Redesigning a minibinder against a fungal ribonuclease H

The site on this ribonuclease H from Pleosporales posed a problem of mixed chemistry. Acidic, basic and aromatic side chains lay side by side along a helical surface that ran into a glycine-rich loop. A binder had to cover the rings and the exposed backbone while leaving each nearby charge with a partner or access to water.

Target sequence: MVVYIDGACRSNGTPSAKSSYGIYFGEGSPYNSAGLIESSIPQTSTRAEIEALKHALDIIEDITDKDLRLQHIKIATDSSYLVDAMSTHIYKWIENGGQGSRGKIRHFDRLKEIHRKLDYMEYGDEGGREVEFWLIPREMNREADGLANAALDQMEACSTSH

Starting binder, 84 residues: MSASEEFTEEDRRILAAAGGDPVELARGLIRLVAEESDEGLLNTKEARRRLYRRLFGVAASIGEEAKELFYDMLWEYRRLRRAR

Predicted structure:
């Protein structure tokens, strides 16, 4: 199973930043999903990618709990940060209590939570779900990007219509 | 609880030695994982999945606390071996 994820953030770096996630399972899939990222969560491009992953894992877990044939999952993303964080850096960051060479790792508590969920899916109770990250070019991630941006478009349309 | 009839004699010894203490049970289960790994019995994903499924069943027979403690210790055990 291959799942495409994207996080989007408009006006990134400003107080008016708004962000979303898009999750694409395939053309016509009922599991395709998008939404706004809750305002209590930091509204940044990096955090949006992290939240897209979290939402995708919740859906994937629900699917694979009901279909035992789905043991191999690829998460396709155009975020090299997310791939590097989850495949490599997270182990050192946990060992060091979320402290990097230049101070506290941003979003560490959320990244640790996601890492433990991934690890539990493979090695926990009812485990055996192998999750692999696949770094893809942006042009291969258009459907997930489209879903994320459609959520932001909907929000803006509602805001302007009062 | 469907796995209780699959418990080995060593599983039952670990359960008995723990005396209902979730921490001692989790420690005993981790020693079993380490022993099978050192004997080369956990070299395939299927062998690991089969063992962990059984041991989660053993932990769950005491309760959710034992299951959670076993997972936490298993995660730490695997992390430390990966780091080395």
């Amino acid at each position: 199973m291959v799942v495409y994820i994207d996080g989007a953030c408009r006006s990134n770096g400003t107080p008016s930043a708004k962000s979303s996630y898009g999750i694409y399972f395939g053309e016509g899939s009922p599991y395709n999903s998008a939404g706004l990222i809750e305002s209590s969560i930091p509204q940044t491009s990096t955090r949006a990618e992290i939240e897209a992953l979290k939402h995708a894992l919740d859906i994937i877990e629900d699917i694979t709990d009901k279909d035992l044939r789905l043991q191999h999952i690829k998460i396709a993303t155009d975020s090299s940060y997310l791939v590097d964080a989850m495949s490599t850096h997270i182990y050192k960051w946990i060992e060091n209590g979320g402290q990097g060479s230049r101070g506290k790792i941003r979003h560490f508590d959320r990244l640790k939570e996601i890492h433990r969920k991934l690890d539990y899916m493979e090695y926990g109770d009812e485990g055996g779900r192998e999750v692999e990250f696949w770094l893809i070019p942006r042009e291969m991630n258009r459907e997930a990007d489209g879903l994320a941006n459609a959520a932001l478009d909907q929000m803006e349309a509602c805001s302007t219509s009062h | 609880m469907s796995a209780s009839e699959e418990f080995t004699e060593e599983d039952r010894r670990i359960l008995a030695a723990a005396g209902g203490d979730p921490v001692e049970l989790a420690r005993g289960l981790i020693r079993l994982v380490a022993e099978e790994s050192d004997e080369g019995l956990l070299n395939t994903k299927e062998a690991r999945r089969r063992l962990y499924r059984r041991l989660f069943g053993v932990a769950a027979s005491i309760g959710e606390e034992a299951k959670e403690l076993f997972y936490d210790m298993l995660w730490e055990y695997r992390r430390l071996r990966r780091a080395r």

All structures and changes in binding described here were computed, and none was measured. The binder met the target through two helices. Its fourth carried K45, R49, Y52 and F56, facing the target from Y123 to E130. Its fifth carried K67, Y71, D72, W75, R78 and R82, mostly facing the target's helices. Each variant was built on, and compared with, the best design so far.

Variant 1 was R49->H/R53->S/Y71->K. Binder R49 had rested against target G128, and R53 had grazed G127. Y71 had covered target Y120 and G124, with hydrogen bonds to D119 and the backbone of R116 and Y120. The variant ranked far worse and could not be placed reliably on the target. Losing the well-connected tyrosine was a plausible cause, though the other changes may have contributed.

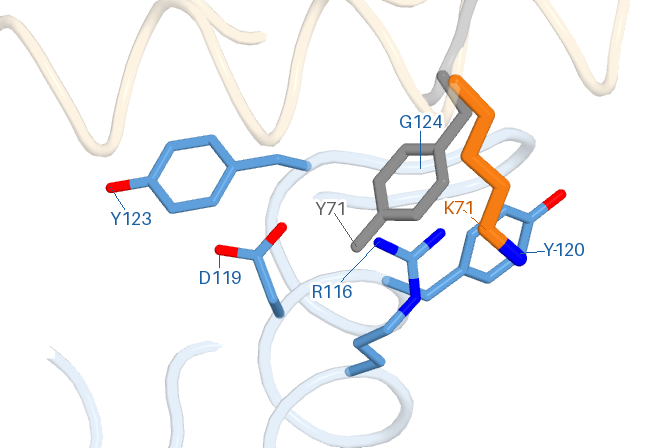
Y71->K overlaid on the earlier pose near target R116, D119, Y120 and G124, with the old side chain gray, the new one orange and target residues blue. Each close-up shows one of several predicted models, with close polar atoms joined by dashes; some don't hold up in repeat predictions, and the text doesn't count them.

Variant 2, K45->R/R49->Y/D72->G, replaced the binder's contact with target G128 and its salt bridges from K45 to E130 and from D72 to R116. It was a far poorer predicted binder, with no trustworthy binding geometry. Glycine tends to destabilize helices, and tyrosine may have fitted badly against the loop, but no contacts were available to test either idea.

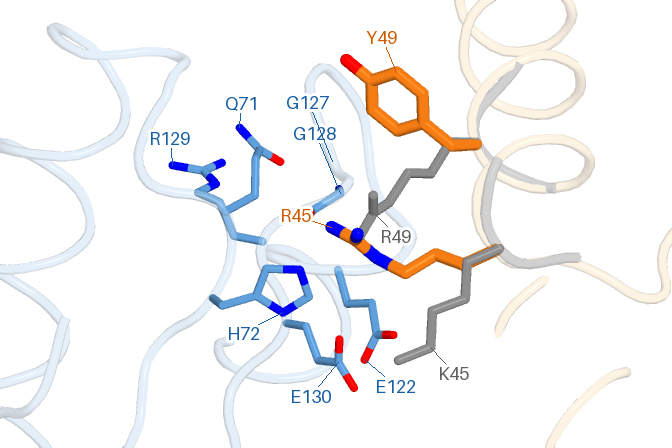
K45->R/R49->Y overlaid on the earlier pose near target E122, G128, R129 and E130.

Variant 3 made E36->R/S37->E in the binder's third helix, where neither residue had a lasting contact with the target. It ranked about the same and was not kept. The new side chains also stayed clear of the target, although binder W75 lost its hydrogen bond to H115.

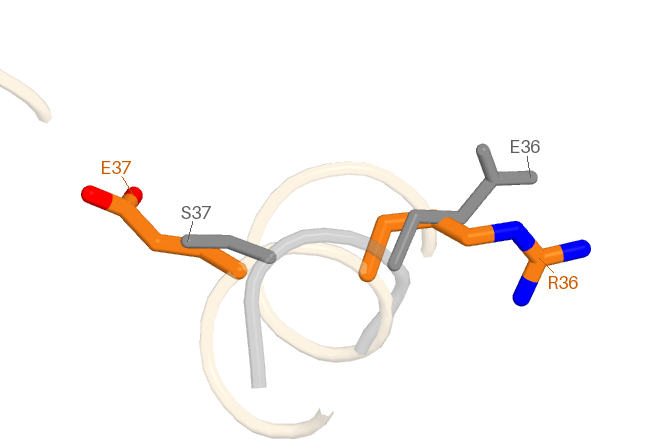
E36->R/S37->E, with no target residue close enough to draw.

Variant 4 was K45->P/Y71->F/R78->Y. Binder K45 had paired with target E130, Y71 had bonded to D119 and nearby backbone, and R78 had paired with D119 while lying against Y123. The changes were predicted to weaken binding greatly, and no dependable pose emerged. Phenylalanine lacked the hydroxyl, tyrosine lacked the charge, and proline could have distorted the fourth helix.

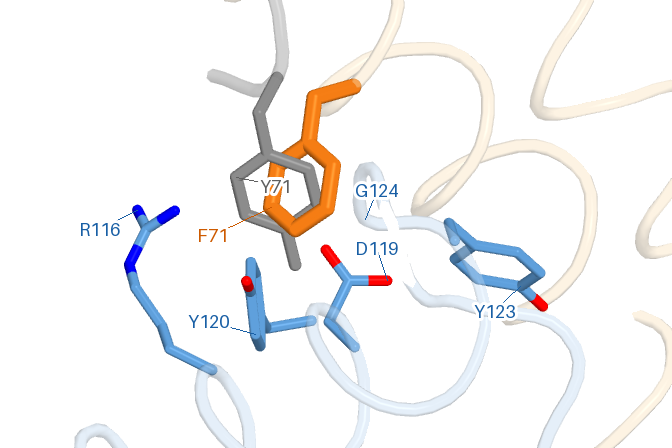
Y71->F with target R116, D119, Y120, Y123 and G124.

Variant 5, K45->R/Y71->L/W75->R, also altered the binder's links through K45 and Y71, along with a tryptophan that had touched target I94, H115 and D119 and hydrogen-bonded to H115. It ranked lower. The binder adopted a different pose, with R45 bonding to the backbone of target T64, D67, L70 and Q71, close to the like charge of R129. L71 lay against Y120 and Y123, while R75 touched Y91 and Y123 and paired with D119. The shift suggested that the two aromatics had helped to fix the original position.

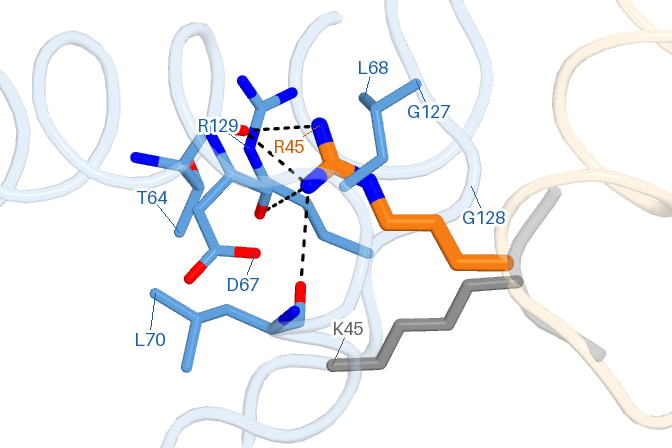
K45->R near target T64, D67, L70 and R129, with the old binder overlaid on the new pose.

Variant 6 was D72->S/W75->Y, replacing the binder's salt bridge to target R116 and the indole beside I94, H115 and D119. It ranked better and became the best design so far. Y75 kept a hydrogen bond to H115 and lay against H115, R116 and D119. S72 made no persistent contact, while binder R79 now reached E95. The smaller ring may have fitted this polar patch more comfortably, though the effects of the two changes could not be separated.

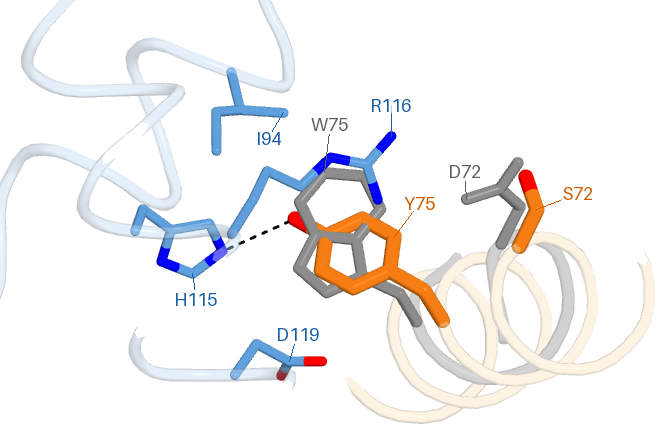
D72->S/W75->Y with target I94, H115, R116 and D119.

Variant 7 made Y52->F/Y75->F/R82->Q. Binder Y52 had leaned on target Y123, Y75 had bonded to H115, and R82 had touched Y91. This combination was expected to reduce affinity sharply. F52 still met Y123, but F75 lost H115, Q82 let go of Y91, and binder R79 no longer reached E95. A loosening of the fifth helix's far end seemed the likeliest explanation.

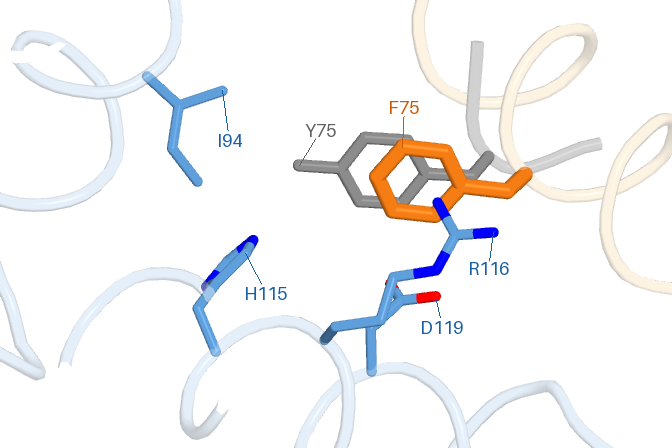
Y75->F with target I94, H115, R116 and D119.

In variant 8, R49->K/R79->L, one binder arginine had been resting on target G128 and the other forming a salt bridge with E95. The result was a better predicted binder, and both changes were carried forward. K49 paired with E130, and L79 met I94, a natural hydrophobic partner. Elsewhere, binder K45 gained a salt bridge to E122, Y71 settled against R116, and S72 hydrogen-bonded to R116. These gains apparently outweighed the lost pairing with E95.

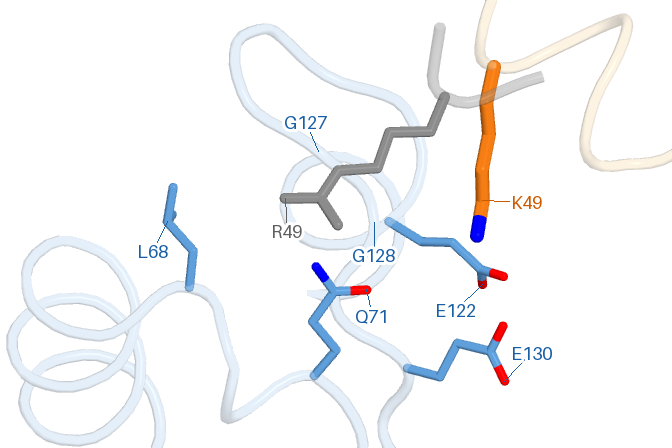
R49->K near target E122, G127, G128 and E130.

Variant 9 was N43->P/R48->M. Binder N43 sat in a loop with no regular target contact, and R48 only brushed target Y123. It ranked far lower, and its placement was uncertain. So little contact had been at stake that the interface did not explain the result; proline may have disturbed the loop leading into the fourth helix.

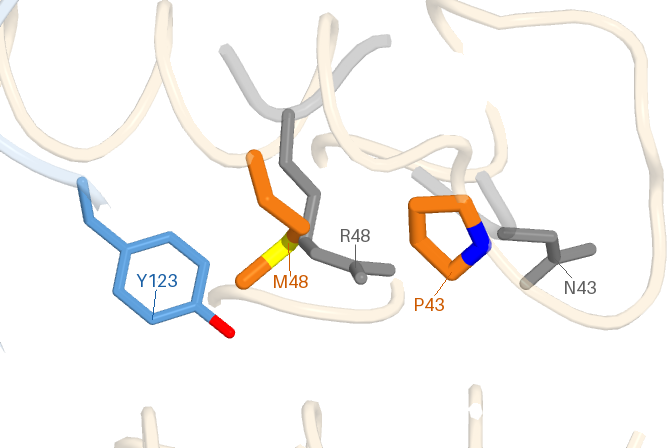
N43->P/R48->M with target Y123.

Variant 10, S4->A/R53->K, changed residues in the binder's first and fourth helices, neither then in sustained contact with the target. Predicted binding was essentially unchanged, and the variant was set aside. Neither replacement engaged the target, and a new contact between binder A83 and target E95 brought no evident benefit.

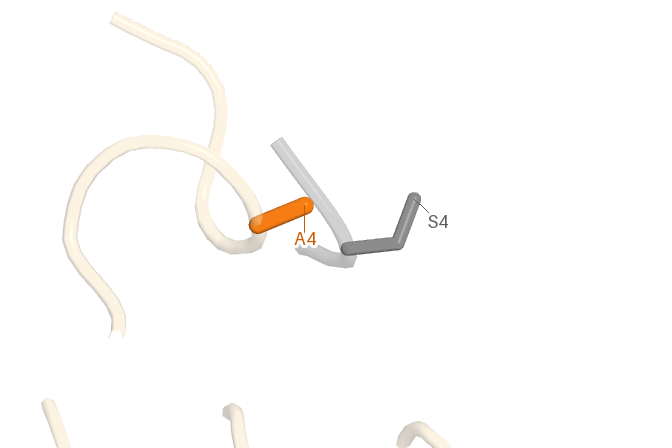
S4->A, with no target residue near enough to show.

Variant 11 combined K67->Y/Y71->K/R82->M along the binder's fifth helix. K67 had paired with target D125, Y71 had sat among R116, D119, Y120 and G124, and R82 had hydrogen-bonded to Y91. It ranked far worse, without a credible pose. As in variant 1, a flexible lysine was probably a poor substitute for the ring at 71, although polar links were also removed at both ends of the helix.

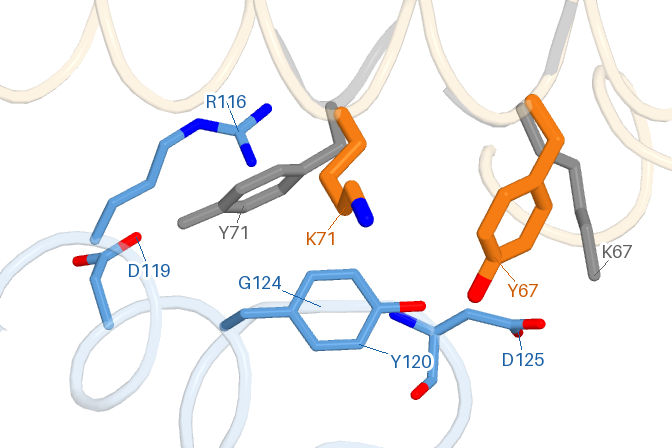
K67->Y/Y71->K overlaid on the earlier pose near target R116, D119, Y120, G124 and D125.

Variant 12 was S72->D/Y75->F, at the binder residues that had hydrogen-bonded to target R116 and H115, respectively. It was predicted to weaken binding. D72 restored the salt bridge to R116, F75 still lay against H115, R116 and D119, and binder K49 gained contact with G128. The hydrogen bond to H115 was gone, however, suggesting that the hydroxyl mattered, that serine suited position 72 better, or both.

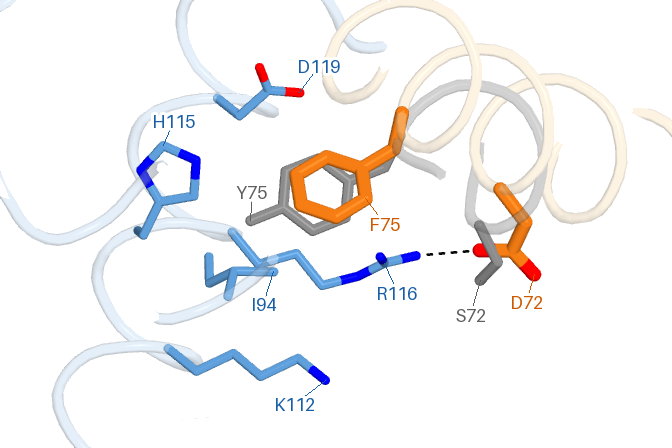
S72->D/Y75->F with target H115, R116 and D119.

Variant 13 made Y52->R/F56->Y/L74->I. Binder Y52 had rested on target Y123, L74 had skimmed the same residue, and F56 had covered G124 and D125. The predicted binding was far poorer, and no convincing complex formed. Arginine removed a ring from beside Y123, the added hydroxyl at 56 may have lacked room, and isoleucine is less suited to helices than leucine. No one cause could be singled out.

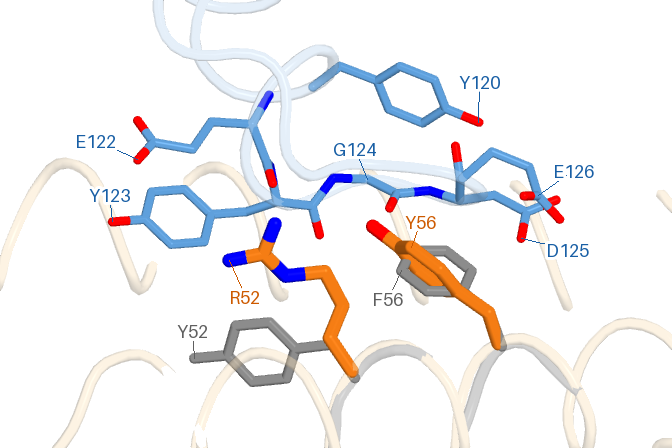
Y52->R/F56->Y overlaid on the earlier pose near target Y123, G124 and D125.

Variant 14, Y52->A/L79->M, replaced the binder side chains lying against target Y123 and I94. It ranked worse. A52 scarcely reached Y123, although binder K45 now touched it, and M79 spread across Y91, I94 and H115. The methionine's wider reach probably failed to make up for the missing ring at 52.

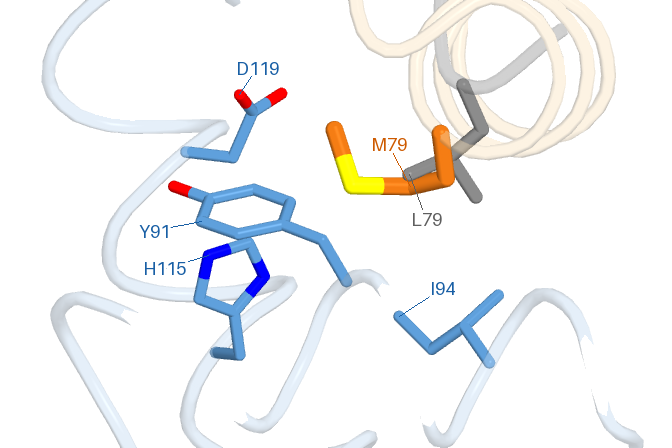
L79->M with target Y91, I94, H115 and D119.

Variant 15 was Y75->F/R82->L. Binder Y75 had hydrogen-bonded to target H115, and R82 to Y91. A large reduction in affinity was expected. Both replacements kept their nonpolar contacts, and binder K49 gained one with G128, but both hydrogen bonds disappeared. Every variant containing F75 had now ranked lower, most severely when R82 was also replaced, which suggested that polar groups mattered at both positions.

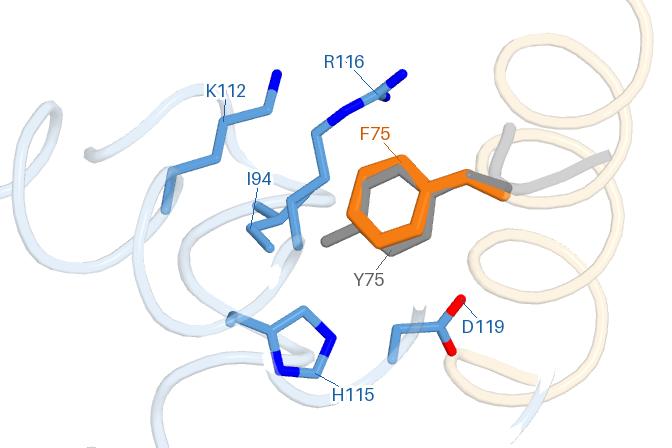
Y75->F with target K112, H115, R116 and D119.

Variant 16 made R48->M/K49->V/G57->A in the binder's fourth helix. R48 had just reached target Y123, K49 had paired with E130, and G57 had no stable target contact. It ranked higher and became the best design so far. M48 lay against Y123 and V49 against G128, while binder K45 added contacts with E122 and Y123 and a hydrogen bond to the backbone of R129. A57 stayed off the target but may have steadied the helix. Closer nonpolar packing plausibly repaid the lost salt bridge. The presence of M48 here also pointed toward P43 as the trouble in variant 9.

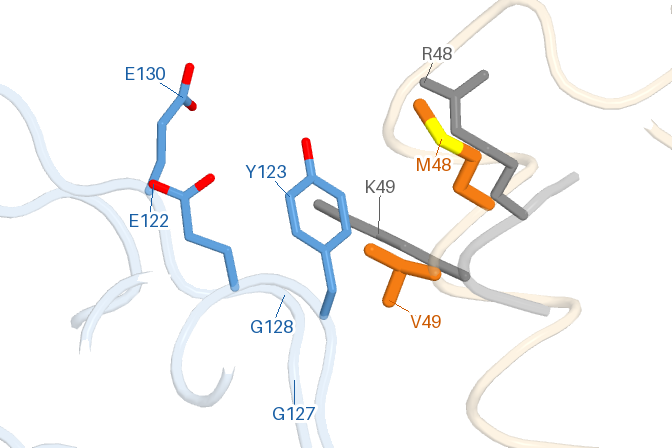
R48->M/K49->V with target E122, Y123, G128 and E130.

Variant 17 was M48->I/K67->P/L74->N. Binder M48 had lain against target Y123, L74 had been at its edge, and K67 had paired with D125. It ranked far worse, leaving the pose unresolved. Proline removed a charge partner and could have bent the fifth helix, while isoleucine and asparagine may have fitted poorly around Y123.

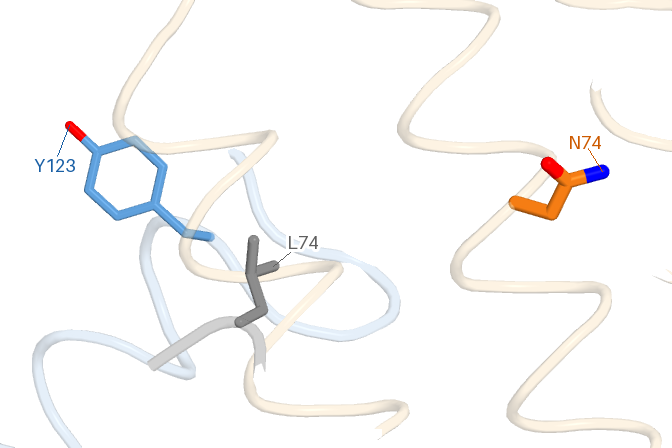
L74->N overlaid on the earlier pose beside target Y123.

The best design overall was variant 16. It ranked far better than the start, had a confidently predicted interface, and carried R48->M/R49->V/G57->A/D72->S/W75->Y/R79->L.

Final sequence: MSASEEFTEEDRRILAAAGGDPVELARGLIRLVAEESDEGLLNTKEAMVRLYRRLFAVAASIGEEAKELFYSMLYEYRLLRRAR

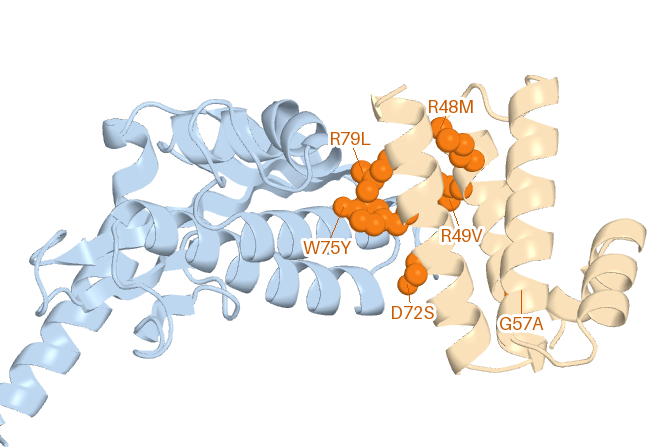
The final complex, with the target pale blue, the binder pale orange and side chains that differ from the start as orange spheres.

The predictions favored a binder with an aromatic center and well-placed polar groups. On the fifth helix, that meant tyrosine at 71 to cover target Y120 and G124 and bond to D119 and the backbone, tyrosine at 75 to bond to H115, a small serine at 72 beside R116, and leucine at 79 against I94. On the fourth, they favored M48 and an aromatic at 52 against target Y123, with V49 and F56 against the glycine-rich loop. Binder K45, K67 and R78 supplied positive charges for target E122, D125 and D119, while R82 met Y91 and R53 bonded to the backbone of G127.

The predictions argued against replacing Y71, stripping polar groups from 75 and 82, shrinking 52, or putting proline in or just before the contacting helices. Salt bridges were not always worth keeping, since each improvement gave one up. Because every variant combined changes, these preferences were better supported in combination than at any single position.